Biochemist: The target is a bacterial DUF6922 domain-containing protein.

Target sequence: MTLEKFVKTRQFLFWSVDPEKLHLLNPEAVVETILNYGDWDDVQTLIKILGIKRVAKIFQKQISNWRTNYDEKIIYYFKRYFNKYA

Starting minibinder: SNMEKIERLFREFASAAENREEKARINRLARELESAILREPDPEKIVRFLRSGGNSELLLRAASAAKEQGIPSLKRLVKAFAAARIRYLLRKFQ

This is the structural model for those sequences.
Amino acid sequence: MTLEKFVKTRQFLFWSVDPEKLHLLNPEAVVETILNYGDWDDVQTLIKILGIKRVAKIFQKQISNWRTNYDEKIIYYFKRYFNKYA
Amino acid sequence: SNMEKIERLFREFASAAENREEKARINRLARELESAILREPDPEKIVRFLRSGGNSELLLRAASAAKEQGIPSLKRLVKAFAAARIRYLLRKFQ
Repeated sequence: MTLEKFVKTRQFLFWSVDPEKLHLLNPEAVVETILNYGDWDDVQTLIKILGIKRVAKIFQKQISNWRTNYDEKIIYYFKRYFNKYA
Repeated sequence: SNMEKIERLFREFASAAENREEKARINRLARELESAILREPDPEKIVRFLRSGGNSELLLRAASAAKEQGIPSLKRLVKAFAAARIRYLLRKFQ
């Protein structure tokens, strides 16, 4: 499954993005949204599409900003998850 | 039970959204479903419900239809499901 098709079928998670512009989302925006609001199967599918090392690298860069859109519980969970499996 | 209420509201929301019924009704159902999800003390029940019976696929279709219709409470409903999921994951990680 391509990233574009994955995003299209989950358009409700991208509530600020018009449906016809979903294909313009970069992988960083998709990772942020899916880790925050996707279900576990969505997270696993994203990892299959991008690879766990790439998702982990993107996540780590995003949480290193003094401003982050991640919930604290999400940060706590995925830091440990990627440390163990990435 | 509260899960029976959640299951009923979920089906009603999904049917209303997919059939493109009145937006006020779809929005009211989304709000009621959000409230019921937030009141459920056991997040595992919500996660298991979504994983069963094709409910995950139904959520994808119904929520997408609601987004296309501009349903104001959709964002809050999605966040309520996400909150249940992270609560469940944190319990499992410990």

Structural biologist: All structures and outcomes here are computed from predictions of the binding interface, not measured.

Biochemist: What does K67→Y do in the binder's helix 4?

Structural biologist: Predicted affinity rises sharply, making this the incumbent, our best design so far. Tyrosine gives up lysine's hydrogen bonds to the target backbone at Q11, F14 and V17, but still lies against Q11 and F12. Its broad ring probably suits that partly aromatic surface.

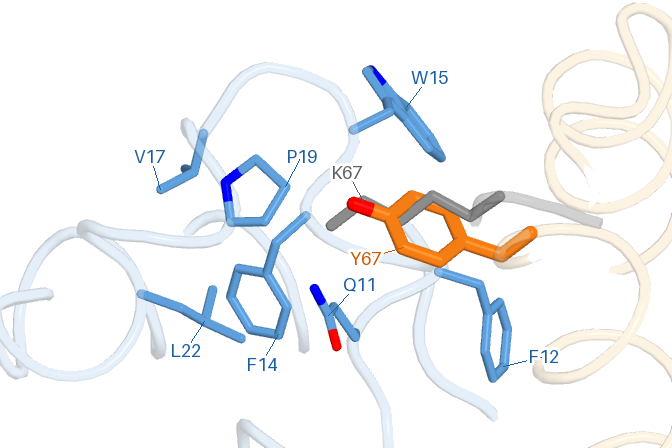
K67→Y beside target Q11, F12, F14 and V17, with the old side chain gray, the new one orange and target residues blue. Only one of the repeated predictions is pictured each time, with dashes for its possible hydrogen bonds; the description keeps to bonds found in a majority of the models.

Biochemist: And A63→L, one turn earlier?

Structural biologist: Computed binding goes down, so alanine stays. Either residue touches target F12, but binder V78 loses its contact with that ring, suggesting that the extra bulk disturbs the neighboring fit.

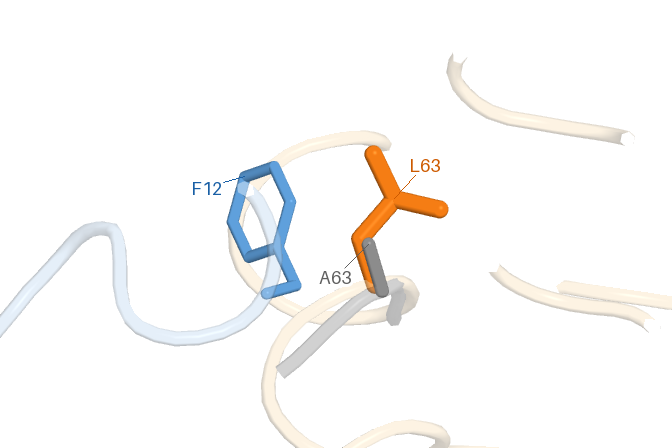
A63→L beside target F12.

Biochemist: How does K75→V fare in helix 5?

Structural biologist: Predicted affinity is essentially unchanged, and the incumbent keeps lysine. Both side chains rest against target W15, so nonpolar contact may matter more here than charge.

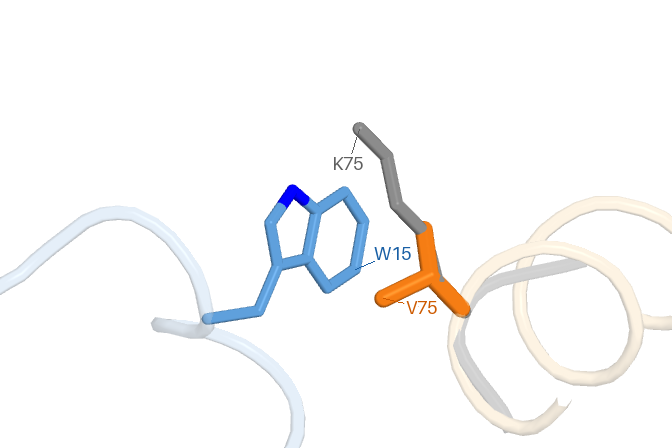
K75→V next to target W15.

Biochemist: What about Q94→V, at the binder's C-terminus?

Structural biologist: It is a poorer predicted binder and is dropped. Glutamine and valine both merely graze target Y76, so the contacts don't explain the loss.

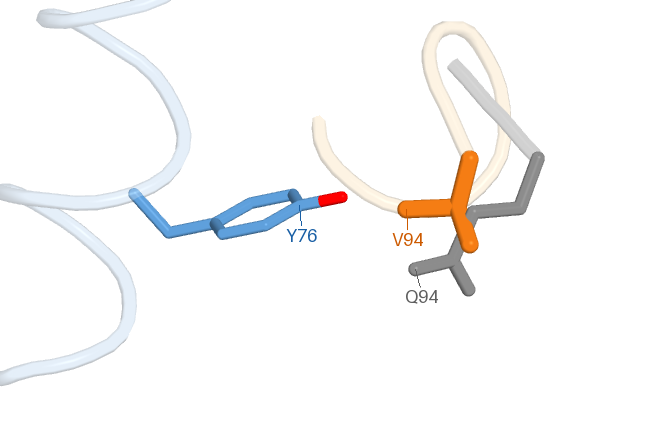
Q94→V near target Y76.

Biochemist: What happens with Y67→V?

Structural biologist: The modelled interaction gets much weaker, and tyrosine stays. Valine still meets target F12 but no longer Q11. It seems too short to cover both.

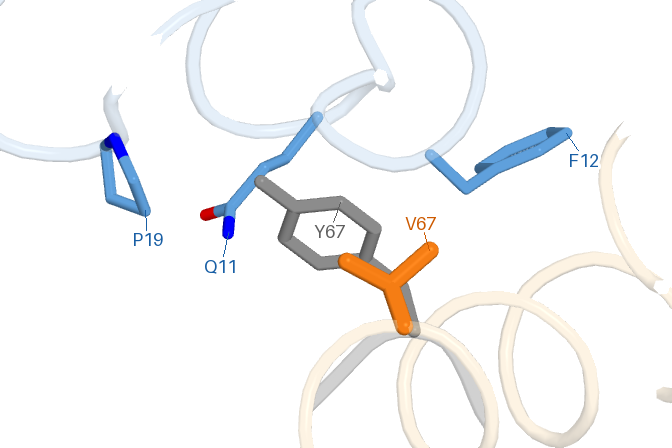
Y67→V with target Q11, F12 and P19.

Biochemist: And L89→F in helix 5?

Structural biologist: Predicted affinity falls steeply, so leucine remains. Phenylalanine retains the contacts with target W40 and Y77, but binder I86 and L90 both lose theirs with Y77. The rigid ring may disrupt that shared packing, and a new hydrogen bond from binder S56 to target D39 does not compensate.

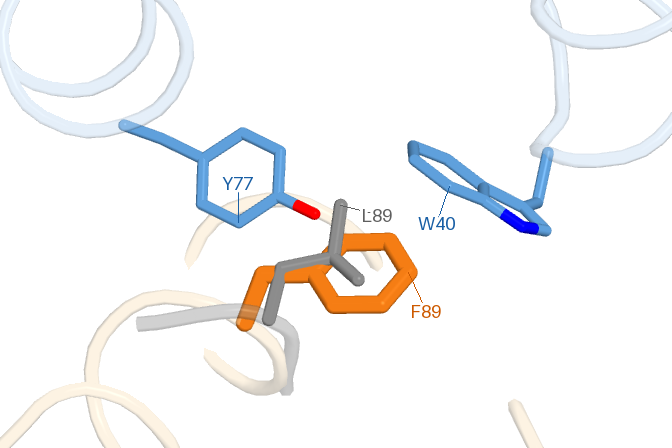
L89→F beside target W40 and Y77.

Biochemist: What does the trial of L60→G in helix 4 show?

Structural biologist: Computed binding goes far down, and the incumbent stands. Leucine lies against target F12, whereas glycine only brushes R10 and F12. Binder S56 gains hydrogen bonds to target R10 and D39, but in this design the lost packing apparently outweighs them.

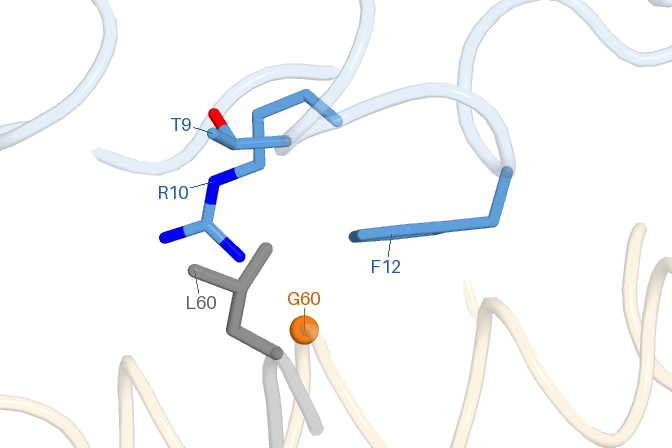
L60→G near target T9, R10 and F12.

Biochemist: How about R85→L in helix 5?

Structural biologist: The modelled interface deteriorates badly, and the edit is discarded. Arginine hydrogen-bonds to the target backbone at L35 and G38 and rests against G38 and D39. The variant cannot be placed reliably, perhaps because leucine's side chain has nothing to offer those polar backbone groups.

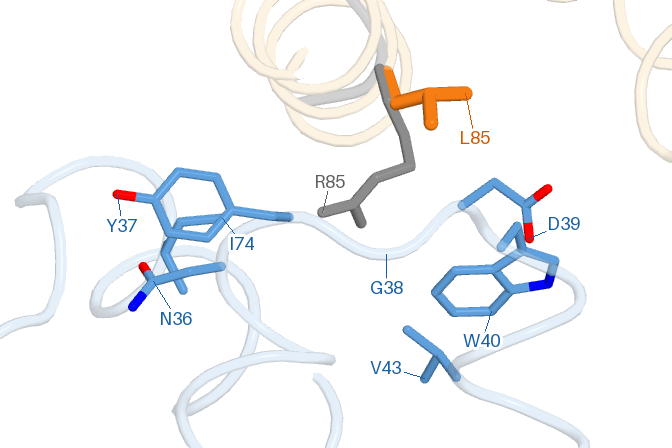
R85→L, laid onto the earlier design's pose, near target G38, D39 and W40.

Biochemist: And K79→L/Q94→F, in helix 5 and at the terminus?

Structural biologist: Together they give a far poorer predicted binder, and neither is kept. Beforehand, binder K79 contacts target W15 and Y37, while Q94 skims target Y76. The variant's binding arrangement is uncertain, and neither edit can be blamed individually.

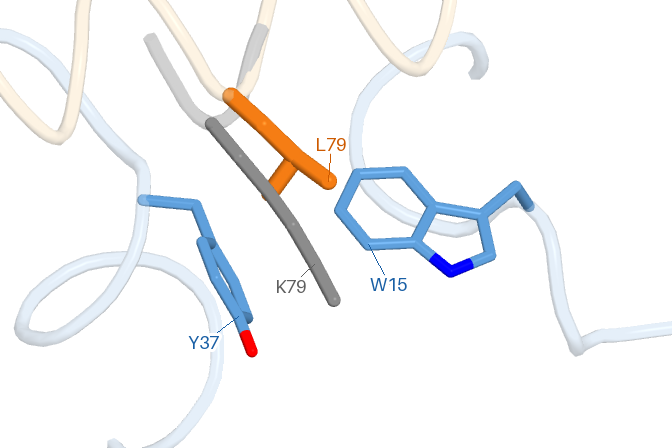
K79→L beside target W15 and Y37.

Biochemist: What does A82→K do in helix 5?

Structural biologist: Predicted affinity falls a long way, so alanine stays. Its methyl group sits against target Y37. Lysine yields no dependable model of the complex, plausibly because a long, charged side chain fits poorly there.

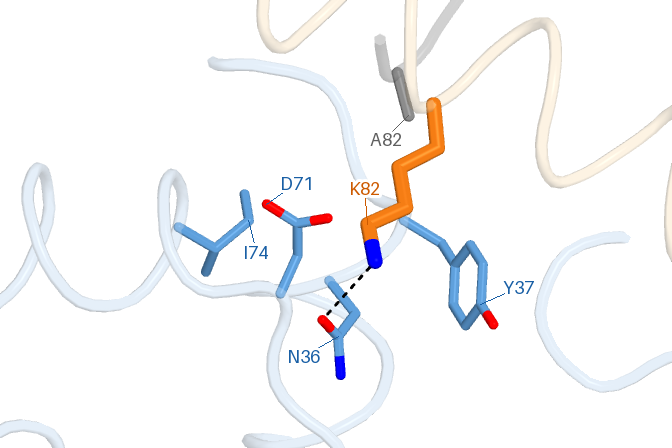
A82→K among target N36, Y37, D71 and I74.

Biochemist: And A82→G at the same position?

Structural biologist: The modelled interaction again gets much weaker, and alanine is retained. Glycine makes no consistent contact, binder V78 loses target W15, and binder I86 loses target Y77. Alanine may both fill a small space and steady the helix, which flexible glycine does poorly.

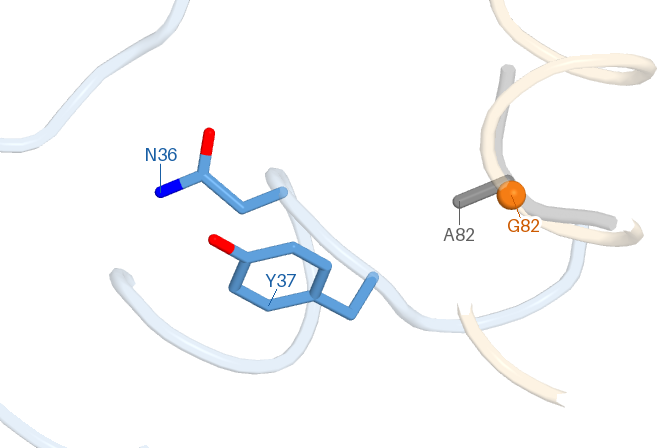
A82→G near target N36 and Y37.

Biochemist: How about R85→Q?

Structural biologist: The modelled interface improves, and Q85 joins Y67 in the incumbent. Glutamine hydrogen-bonds to the target backbone at G38 and W40 instead of L35 and G38, and its packing shifts to D39 and W40. An amide can both donate and accept hydrogen bonds, which may suit this backbone better than arginine's donors alone.

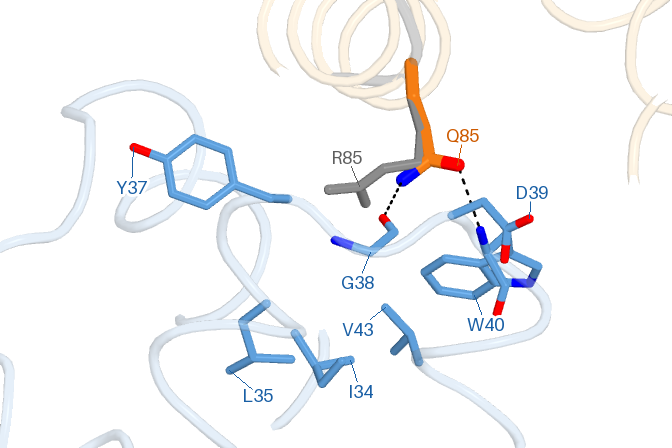
R85→Q with target L35, G38, D39 and W40.

Biochemist: What comes of Q85→G/L90→D, both in helix 5?

Structural biologist: Computed binding goes down drastically, and the pair is set aside, with no trustworthy placement on the target. Glycine removes the amide, while aspartate puts a charge where leucine meets target K73, Y76 and Y77. Either could hurt, and this trial cannot separate them.

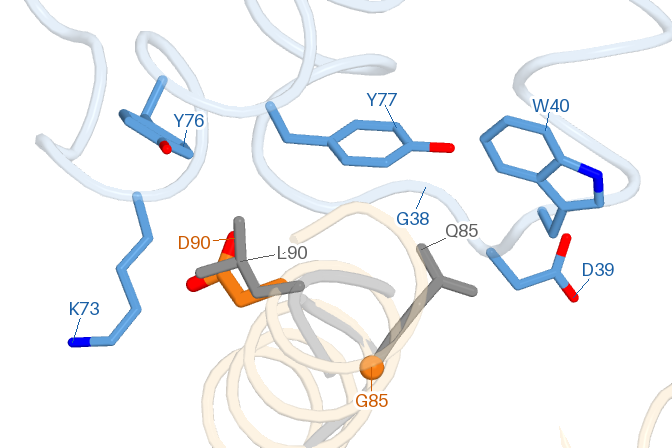
Q85→G/L90→D, laid onto the earlier design's pose, with target G38, W40, K73, Y76 and Y77.

Biochemist: And A63→W/A82→I, across helices 4 and 5?

Structural biologist: This is a much poorer predicted binder, so both alanines stay. They sit against target F12 and Y37, respectively. Crowding is a reasonable guess, but the variant's position is too uncertain to show it at either site.

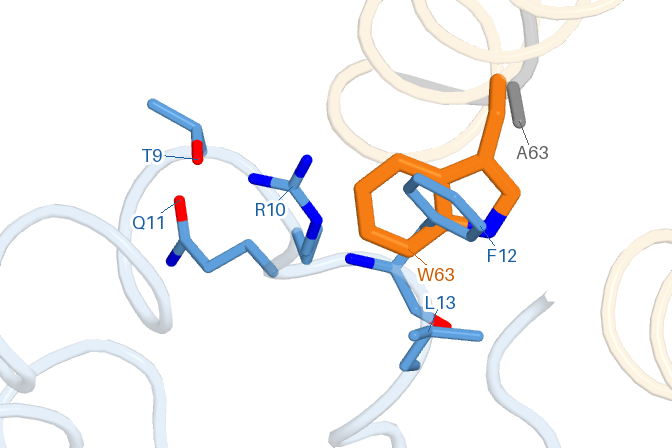
A63→W, laid onto the earlier design's pose, near target Q11, F12 and L13.

Biochemist: What does R87→E do in helix 5?

Structural biologist: Computed binding holds about level, and arginine remains. It has no persistent target contact, whereas glutamate touches target K73 and forms a salt bridge. The cost of drawing those charges away from water may cancel their attraction.

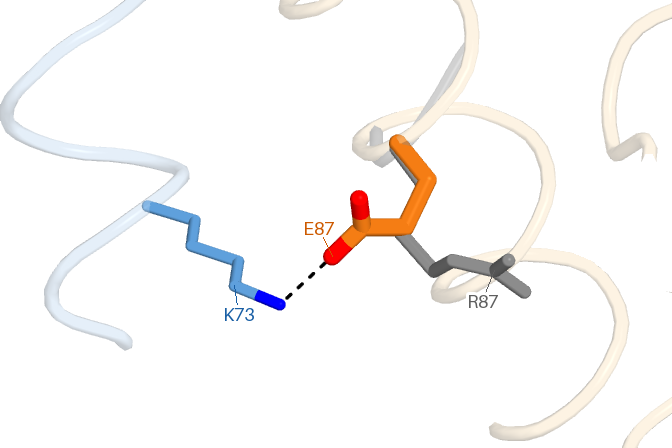
R87→E beside target K73.

Biochemist: How does L60→I fare?

Structural biologist: Predicted affinity falls, leaving the incumbent in place. Leucine now rests against target R10 and F12, while isoleucine only skims T9, R10 and F12. Branching nearer the backbone may make it a poorer fit.

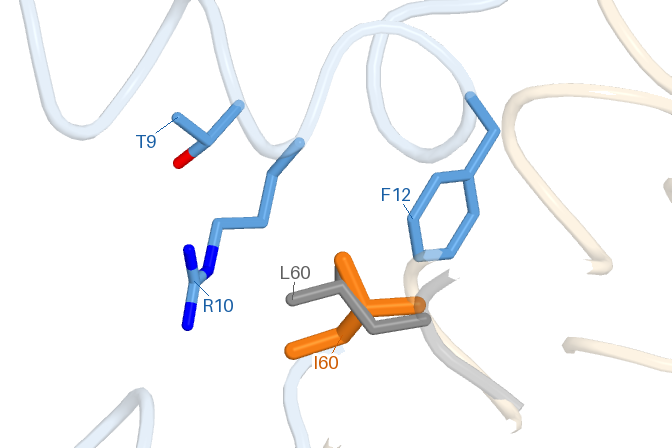
L60→I near target T9, R10 and F12.

Biochemist: And L60→G/F93→L, across helices 4 and 5?

Structural biologist: The modelled interaction gets stronger, and both edits are kept. Glycine again makes only glancing contacts, while binder residue 93 moves from target Y77 and R80 to Y76 and Y77. Binder S56 gains a backbone hydrogen bond to target R10 and contact with D41, and binder S64 meets target Q11.

The smaller side chains may let the helices settle differently. Still, F93→L is never tried alone, and the earlier glycine variant also lacks Q85, so no single edit earns the credit.

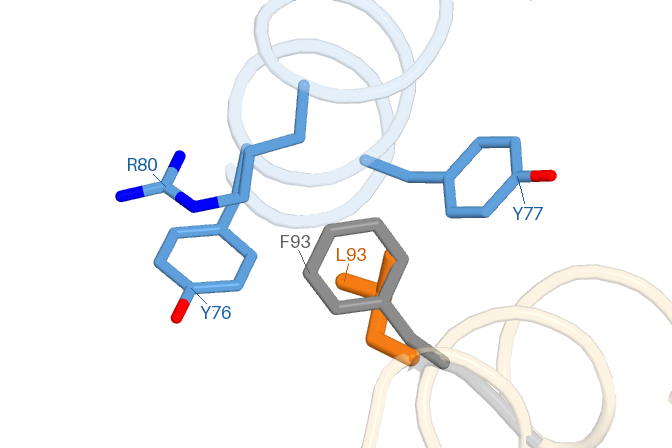
F93→L beside target Y76, Y77 and R80.

Biochemist: Which design ranks highest overall?

Structural biologist: The one carrying L60→G/K67→Y/R85→Q/F93→L. It is a far better predicted binder than the start, with a confidently modelled interface.

Final sequence: SNMEKIERLFREFASAAENREEKARINRLARELESAILREPDPEKIVRFLRSGGNSELLGRAASAAYEQGIPSLKRLVKAFAAAQIRYLLRKLQ

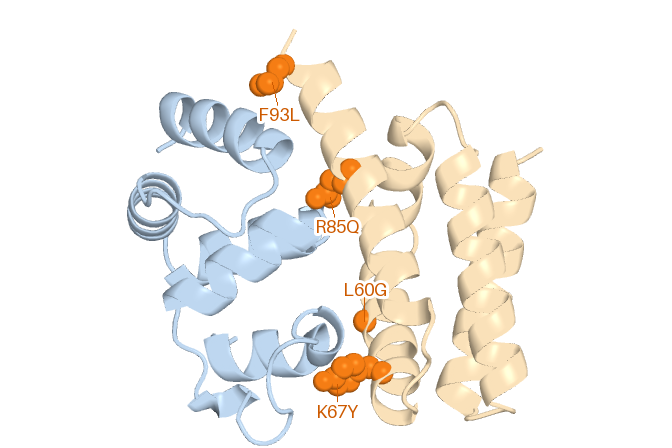
The whole final complex, with the target pale blue, the binder pale orange and side chains that differ from the start as orange spheres.

Biochemist: So what does this target want from a binder?

Structural biologist: On helix 4, the predictions favor tyrosine at 67, covering target Q11 and F12, and a small alanine at 63. On helix 5, they favor alanine at 82 against target Y37 and glutamine at 85 to hydrogen-bond with the target backbone at G38 and W40.

Aliphatic surfaces supply much of the rest. Binder V78, with K75 and K79, covers target W15, while binder I86, L89, L90 and L93 gather around target Y77 and its neighbors.

The predictions argue against valine at 67, leucine at 63 or 85, phenylalanine at 89, and lysine or glycine at 82. An added salt bridge at 87 brings no clear gain. Position 60 depends on context: leucine beats both single replacements, and glycine is favored only in the design that also carries Q85 and L93.